# Side-chain replacements in a minibinder against a LytTR family regulator

The starting design is a 69-residue minibinder that sits against a LytTR family transcriptional regulator from Bacteroidota, possibly a single domain of that protein. All structures and binding outcomes described here are computed, not measured.

Target sequence: MIHISRSLPLPRPELVIRLESDASYTNIYYKNQPRPVLMSRTLLHFQRGLPSFWRVSKSALVNPAYVVGIVREDKKYYVRMTDDTLVLIARRRQEETLAALKAISQSD

Starting design: MLKAIKIKYKGIELILFWDVEDDKLTLSAVYNNEVFNAEVDEPLSPKKQKKLIKKFLKSVYEIIKEDEQ

Modelled complex:
């Protein structure tokens, strides 16, 4: 009667704001949860299973559904999330991140 | 409201996620970095929610044991 699915790399990806690499763990930040959930998987593992998420640096994946915009401060660029977290965009990822933001605002 | 708690079921540790919104109970379990998900889309009393969570955990446990022998 109850059907079990095993196809997702983490629970409830639609509620995930962002993921952050922390040594041997990945911190998974959920909407309305102040503490992250930890899993012993690489950020690359999650990126492969979450193709719509943006890899903005070696240490960060962000869910575009929870991106408010881009903030520039002192020659650095950040993605601002709906919970006001600022996630640094690595220099080499700035062009693709800006292009991705433009693409989602046009498709809405 | 999504809730996530560490629990012990029949000697194994799981992280149980559950959420009830819009007459939908969404359940997940994480065991050894494996993810199990289920969804029930109907009006649910708190009593029925508890019953479905127990049923979910039983089903996840059976899958884990089949995988491990």
């Amino acid at each position: 009667m109850i059907h079990i699915s095993r196809s997702l790399p983490l629970p409830r990806p639609e509620l995930v704001i962002r993921l952050e690499s922390d040594a041997s763990y990945t911190n998974i930040y959920y909407k309305n949860q102040p503490r992250p959930v930890l899993m012993s998987r690489t950020l690359l593992h999650f990126q492969r299973g979450l193709p719509s998420f943006w890899r903005v640096s070696k240490s960060a994946l962000v869910n575009p559904a929870y991106v408010v915009g881009i903030v520039r401060e002192d020659k650095k660029y950040y993605v601002r999330m709906t919970d006001d977290t600022l996630v640094l965009i690595a220099r080499r990822r700035q062009e693709e991140t800006l292009a991705a933001l433009k693409a989602i605002s046009q498709s809405d | 409201m999504l809730k996530a708690i560490k629990i012990k079921y029949k000697g194994i540790e799981l992280i149980l996620f559950w959420d009830v919104e819009d007459d939908k109970l969404t359940l997940s379990a994480v065991y050894n970095n494996e993810v199990f998900n289920a969804e029930v889309d109907e009006p649910l009393s708190p009593k029925k929610q508890k019953k479905l969570i127990k049923k979910f955990l039983k089903s996840v446990y059976e899958i884990i044991k089949e995988d491990e022998q």

The binder's sheet and helix lie along the target's N-terminal loop. Binder Phe36, Phe56 and Ile63 gather around target Ile4, binder Asn37 pairs backbones with target Ser5, and the sheet covers target Pro11. Acidic binder side chains meet the target's Arg6, Arg12 and Arg41. Each round modifies the current lead, the best design so far, which is initially this one.

1. F17M and F56E replace two binder rings: Phe17 on strand 2, which touches target Pro11, Tyr30 and Val37, and Phe56 on the helix, which touches target Ile2 and Ile4. The predicted loss is large. No reliable pose emerges, perhaps because both nonpolar patches lose a ring and one receives a charge.

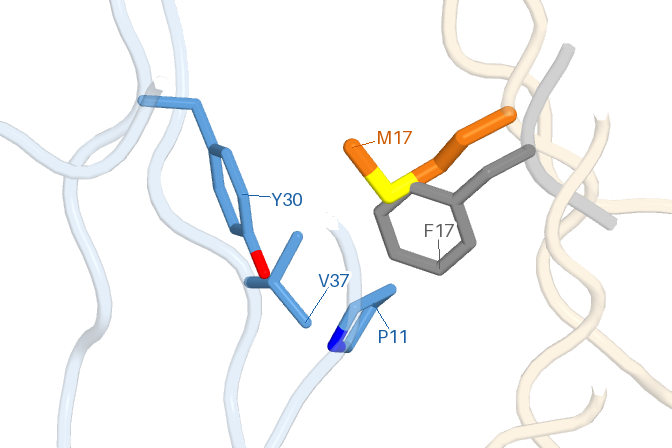
F17M near target Pro11, Tyr30 and Val37, with the old side chain gray, the new one orange and target residues blue. The close-ups each come from a single predicted structure, whose polar contacts are dashed; only those that persist from model to model count as bonds in the text.

2. N33Q lengthens a loop residue that contacts target Ser40 and Arg41, while E34M replaces the strand 4 acid paired with target Arg6 and Arg41. The modelled interaction gets much weaker. Binder Gln33 retains only packing against Arg41, and Met34 merely grazes Arg6, so lost hydrogen bonds and salt bridges are the likely cost.

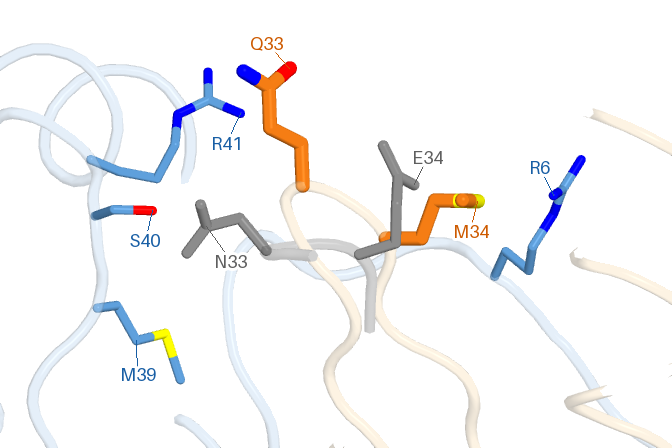
N33Q and E34M with target Arg6, Met39, Ser40 and Arg41.

3. F36E changes the strand 4 ring lying on target Ile4 and Arg6, and D67K changes the helix acid paired with that arginine. The variant scores far below the current lead. Its placement is uncertain; plausibly, glutamate suits Ile4 poorly and lysine repels Arg6.

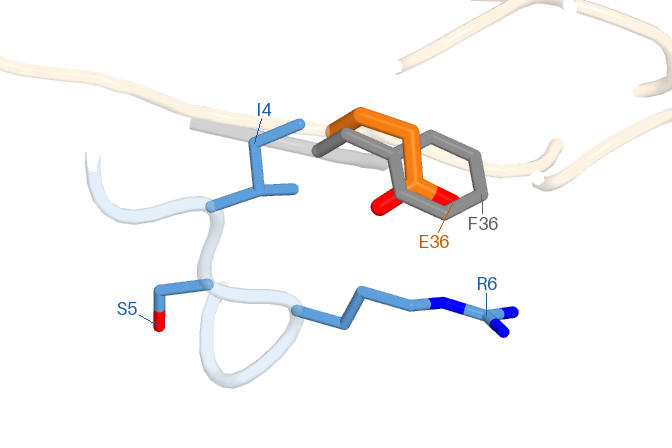
F36E beside target Ile4, Ser5 and Arg6.

4. A38G removes a strand 4 methyl group that skims target Ile2, His3 and Ile4, and D67F replaces the helix's partner for target Arg6. A predicted loss follows. Binder Gly38 remains marginal and Phe67 rests against Arg6. The missing salt bridge, or a more flexible strand, may outweigh new backbone hydrogen bonds to target Met1 and His3.

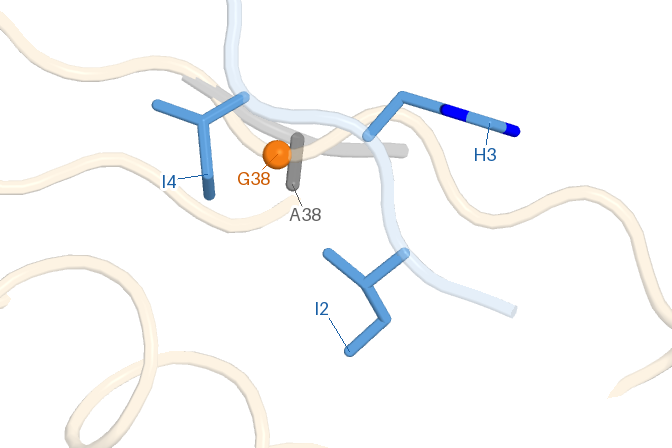
A38G beside target Ile2, His3 and Ile4.

5. F17M and F36M put methionine in place of the rings covering the target's Pro11 and Ile4 patches. The modelled interaction weakens greatly. Binder Met17 keeps target Pro11 and Tyr30 but loses Val37, while Met36 keeps target Ile4 but loses Arg6. Nonpolar character alone seems insufficient at one or both positions.

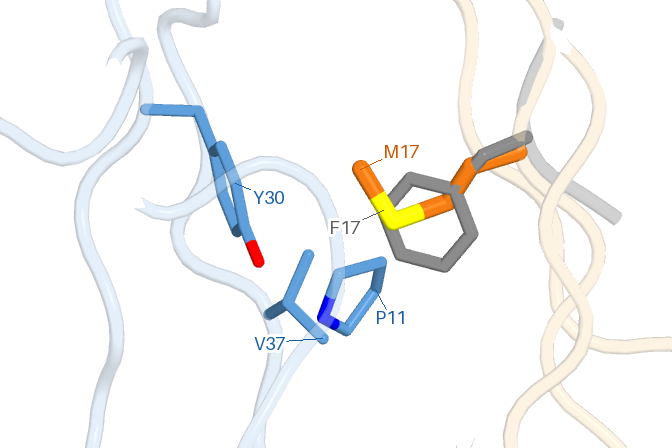
F17M with target Pro11, Tyr30 and Val37.

6. F17Y adds a hydroxyl and V30L enlarges a strand 3 side chain, at two binder positions that touch target Pro11. The result is a large predicted loss. The binder cannot be placed with confidence, which may mean that the space around the proline tolerates little extra bulk or polarity.

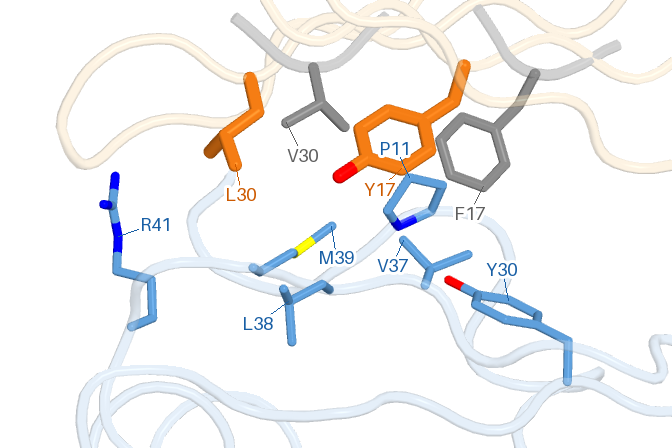
F17Y and V30L among target Pro11, Tyr30, Val37 and Met39.

7. T26E alters a strand 3 residue resting on target Arg12, and N33Q alters the loop contact with target Ser40 and Arg41. This pair scores far below the current lead. Yet binder Glu26 forms a salt bridge to Arg12 and Gln33 preserves the asparagine's interactions, so the contacts offer no clear explanation.

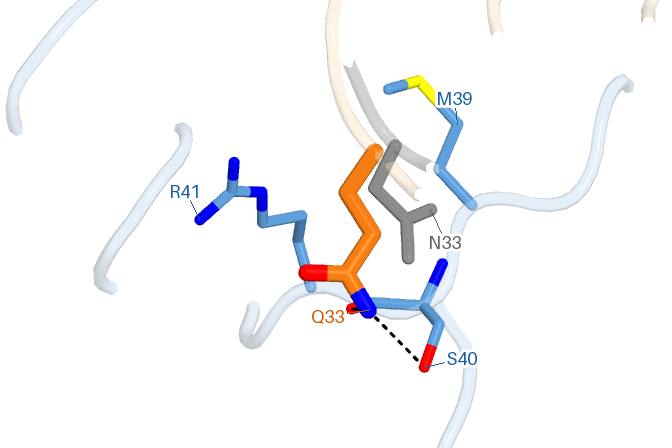
N33Q beside target Met39, Ser40 and Arg41.

8. N33Q, at the same loop contact, now accompanies F36D, at the ring over target Ile4 and Arg6. Predicted binding falls sharply. Binder Gln33 keeps the loop's interactions, and Asp36 reaches both of the ring's partners, adding a salt bridge to Arg6. Burying a carboxylate beside Ile4 may cost more than that bridge returns, though N33Q could also contribute.

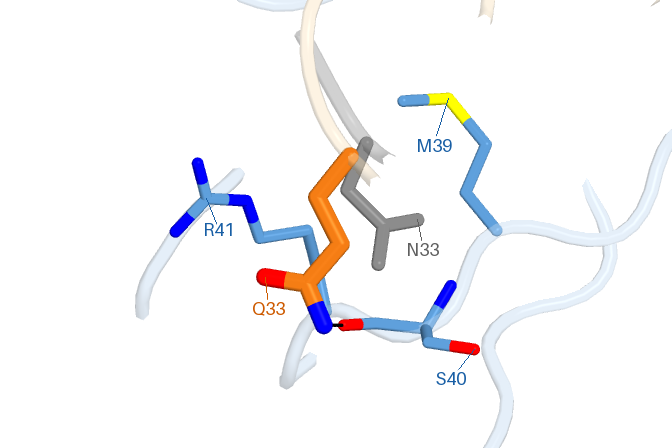
N33Q with target Met39, Ser40 and Arg41.

9. V35M lengthens the strand 4 residue against target Leu10 and Pro11, and D67E lengthens the acid paired with target Arg6. The modelled interaction becomes far weaker. No dependable pose is found, suggesting that shape or reach matters at one of these sites even when chemical character is conserved.

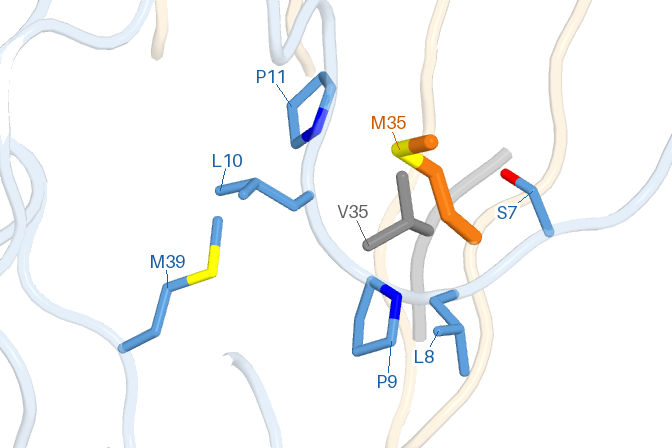
V35M near target Ser7 through Pro11 and Met39.

10. S28A removes a strand 3 hydroxyl beside target Pro11, and F56M replaces the helix ring on target Ile2 and Ile4. The variant scores below the current lead. Binder Ala28 still meets Pro11, but Met56 hardly reaches either isoleucine. That thinner packing is the likelier cause, despite new backbone hydrogen bonds to target Met1 and His3.

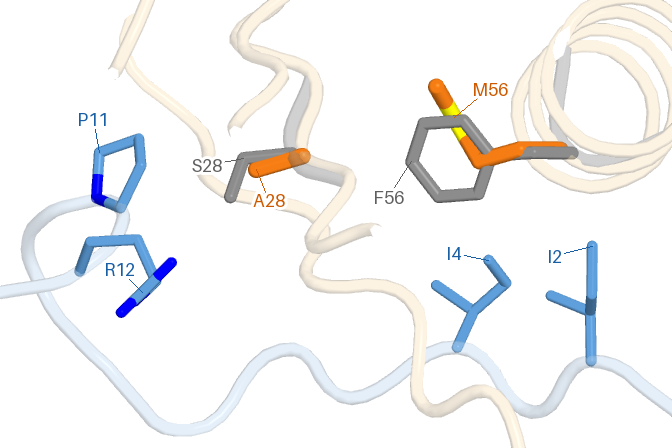
F56M and S28A with target Ile2, Ile4, Pro11 and Arg12.

11. T26D changes the threonine against target Arg12, and F36L changes the ring against target Ile4 and Arg6. A large predicted loss results. Binder Asp26 gains a salt bridge to Arg12 and Leu36 keeps both neighbours, so the contacts explain little. Leucine may fill the space less well, or aspartate may destabilize the strand.

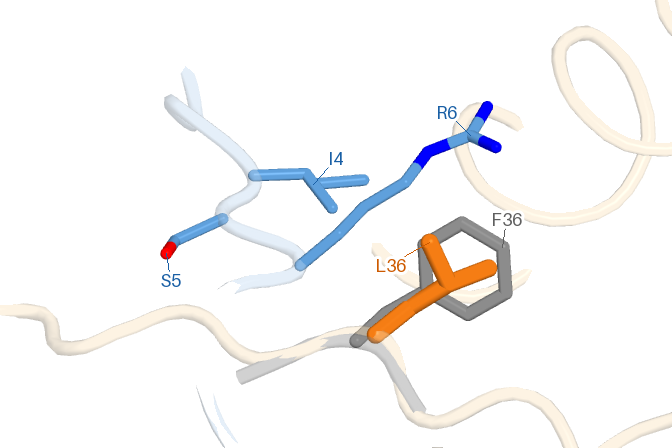
F36L beside target Ile4, Ser5 and Arg6.

12. T26Y places a ring where threonine meets target Arg12, and S59Q extends a helix residue touching target Ile4. The modelled interaction gets stronger, and both replacements pass into the current lead. Binder Tyr26 lies against Arg12, which also gains a salt bridge from binder Glu21. Gln59 reaches target Met1 and Ile2 and hydrogen-bonds to the latter's backbone. Either aromatic packing on arginine or a firmer hold on the chain end could account for the gain.

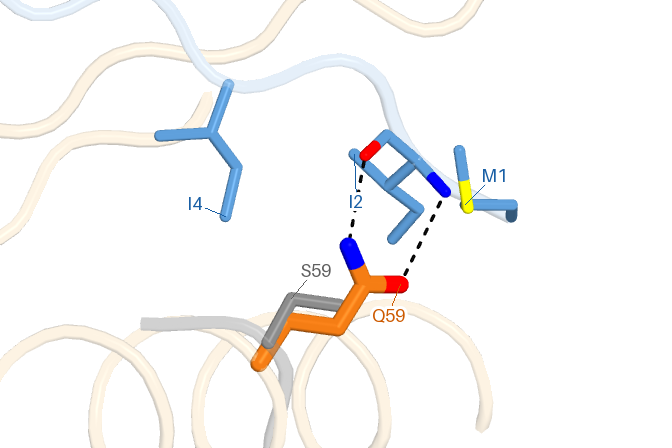
S59Q near target Met1, Ile2 and Ile4.

13. A4I enlarges a strand 1 residue with no persistent target contact, and N33G removes the loop side chain beside target Ser40 and Arg41. The pair brings a predicted gain and is carried forward. The binder's new Ile4 nestles against target Tyr30, Gln33 and Val37, while Gly33 hydrogen-bonds to target Arg41 through its backbone. Binder Val30 also picks up target Met39, and Glu34 pairs with Arg41. Broader nonpolar packing and a more adaptable loop may both help.

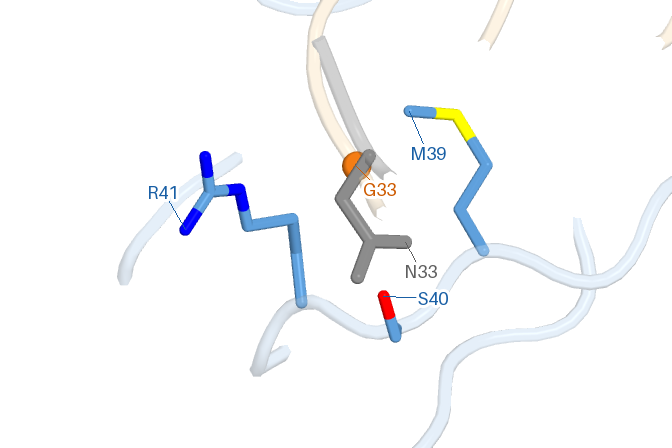
N33G beside target Met39, Ser40 and Arg41.

14. L2N changes a loop leucine that lies on target Leu15 and Tyr30 and makes a backbone hydrogen bond to target Gln33; V30L changes the valine on target Pro11 and Met39. The variant scores far below the current lead. It has no trustworthy pose, possibly because asparagine cannot supply the nonpolar packing or because leucine crowds position 30, as it may in round 6.

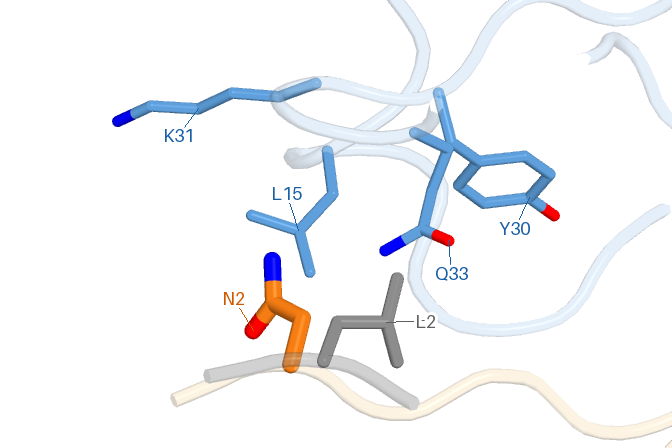
L2N with target Leu15, Tyr30, Lys31 and Gln33.

15. D19E lengthens a strand 2 acid paired with target Arg12, and G33D adds a side chain where the backbone meets target Arg41. Predicted binding is essentially unchanged, and the current lead stays. Binder Glu19 keeps its salt bridge, and Asp33 contacts target Met39, Ser40 and Arg41. These additions may be offset as binder Glu21 releases Arg12 and Val30 leaves Met39.

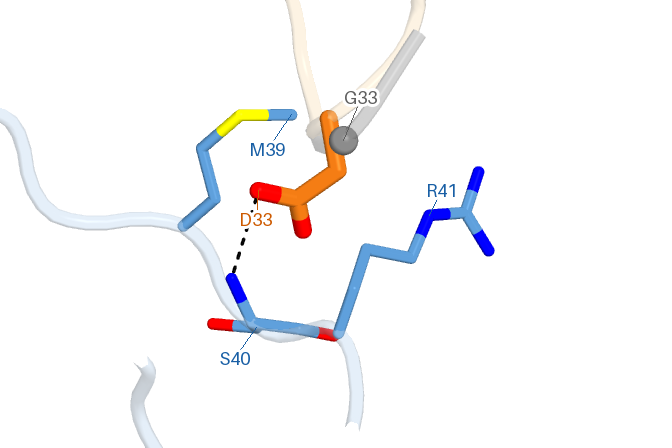
G33D beside target Met39, Ser40 and Arg41.

16. L2A shortens the leucine on target Leu15 and Tyr30, and F17H introduces a polar ring where phenylalanine meets target Pro11, Tyr30 and Val37. The modelled interaction gets much weaker. No pose is well defined, probably because both replacements reduce the hydrophobic cover around Tyr30.

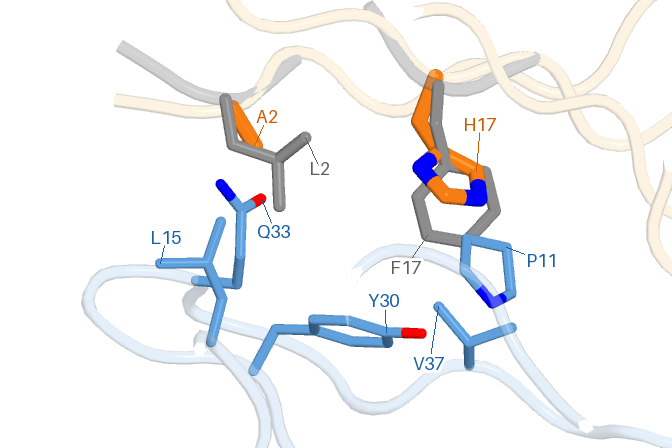
F17H and L2A, overlaid on the earlier design's pose, with target Pro11, Leu15, Tyr30, Gln33 and Val37.

17. E21W and D67N replace the strand 2 and helix acids paired with target Arg12 and Arg6, respectively. The predicted loss is large. Binder Trp21 and Asn67 only brush those arginines, Tyr26 leaves Arg12, and Glu34 loses its salt bridge to target Arg41. Removing the charges appears to loosen the wider polar network.

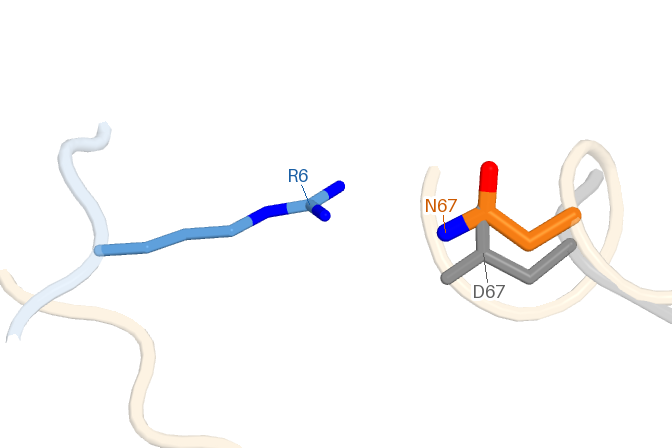
D67N beside target Arg6.

The best design is the lead from round 13, carrying A4I, T26Y, N33G and S59Q. It scores far above the starting design, and its interface is predicted with confidence.

Final design: MLKIIKIKYKGIELILFWDVEDDKLYLSAVYNGEVFNAEVDEPLSPKKQKKLIKKFLKQVYEIIKEDEQ

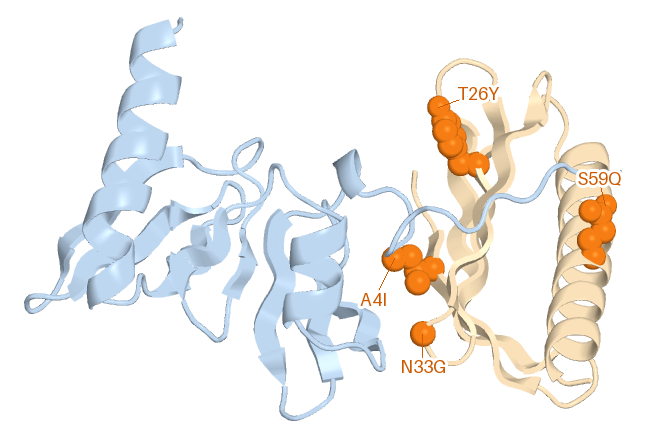
The final complex, with the target pale blue, the binder pale orange and side chains that differ from the start as orange spheres.

The predictions favor a binder that covers two nonpolar regions of this target. Around target Ile2 and Ile4, they favor phenylalanine at binder positions 36 and 56, supported by Ile63, with Gln59 reaching the target's N-terminal backbone and Asn37 pairing with target Ser5. Across target Pro11, Leu15, Tyr30 and Val37, they favor binder Phe17 amid the aliphatic Leu2, Ile4, Val30 and Val35.

The target's arginines are best met, in these models, by acids at binder positions 19 and 21 for Arg12, 34 for Arg6 and Arg41, and 67 for Arg6, with tyrosine at 26 lying against Arg12. Binder position 33 accommodates glycine or aspartate, whereas every variant with glutamine there scores far lower.

Because replacements come in pairs, each individual preference is an inference. Taken together, the predictions argue against exchanging the interface phenylalanines, enlarging the valines beside target Pro11, making binder Leu2 small or polar, or neutralizing the paired acids. They also give no support to adding acids at binder positions 26 or 36, even where a new salt bridge forms.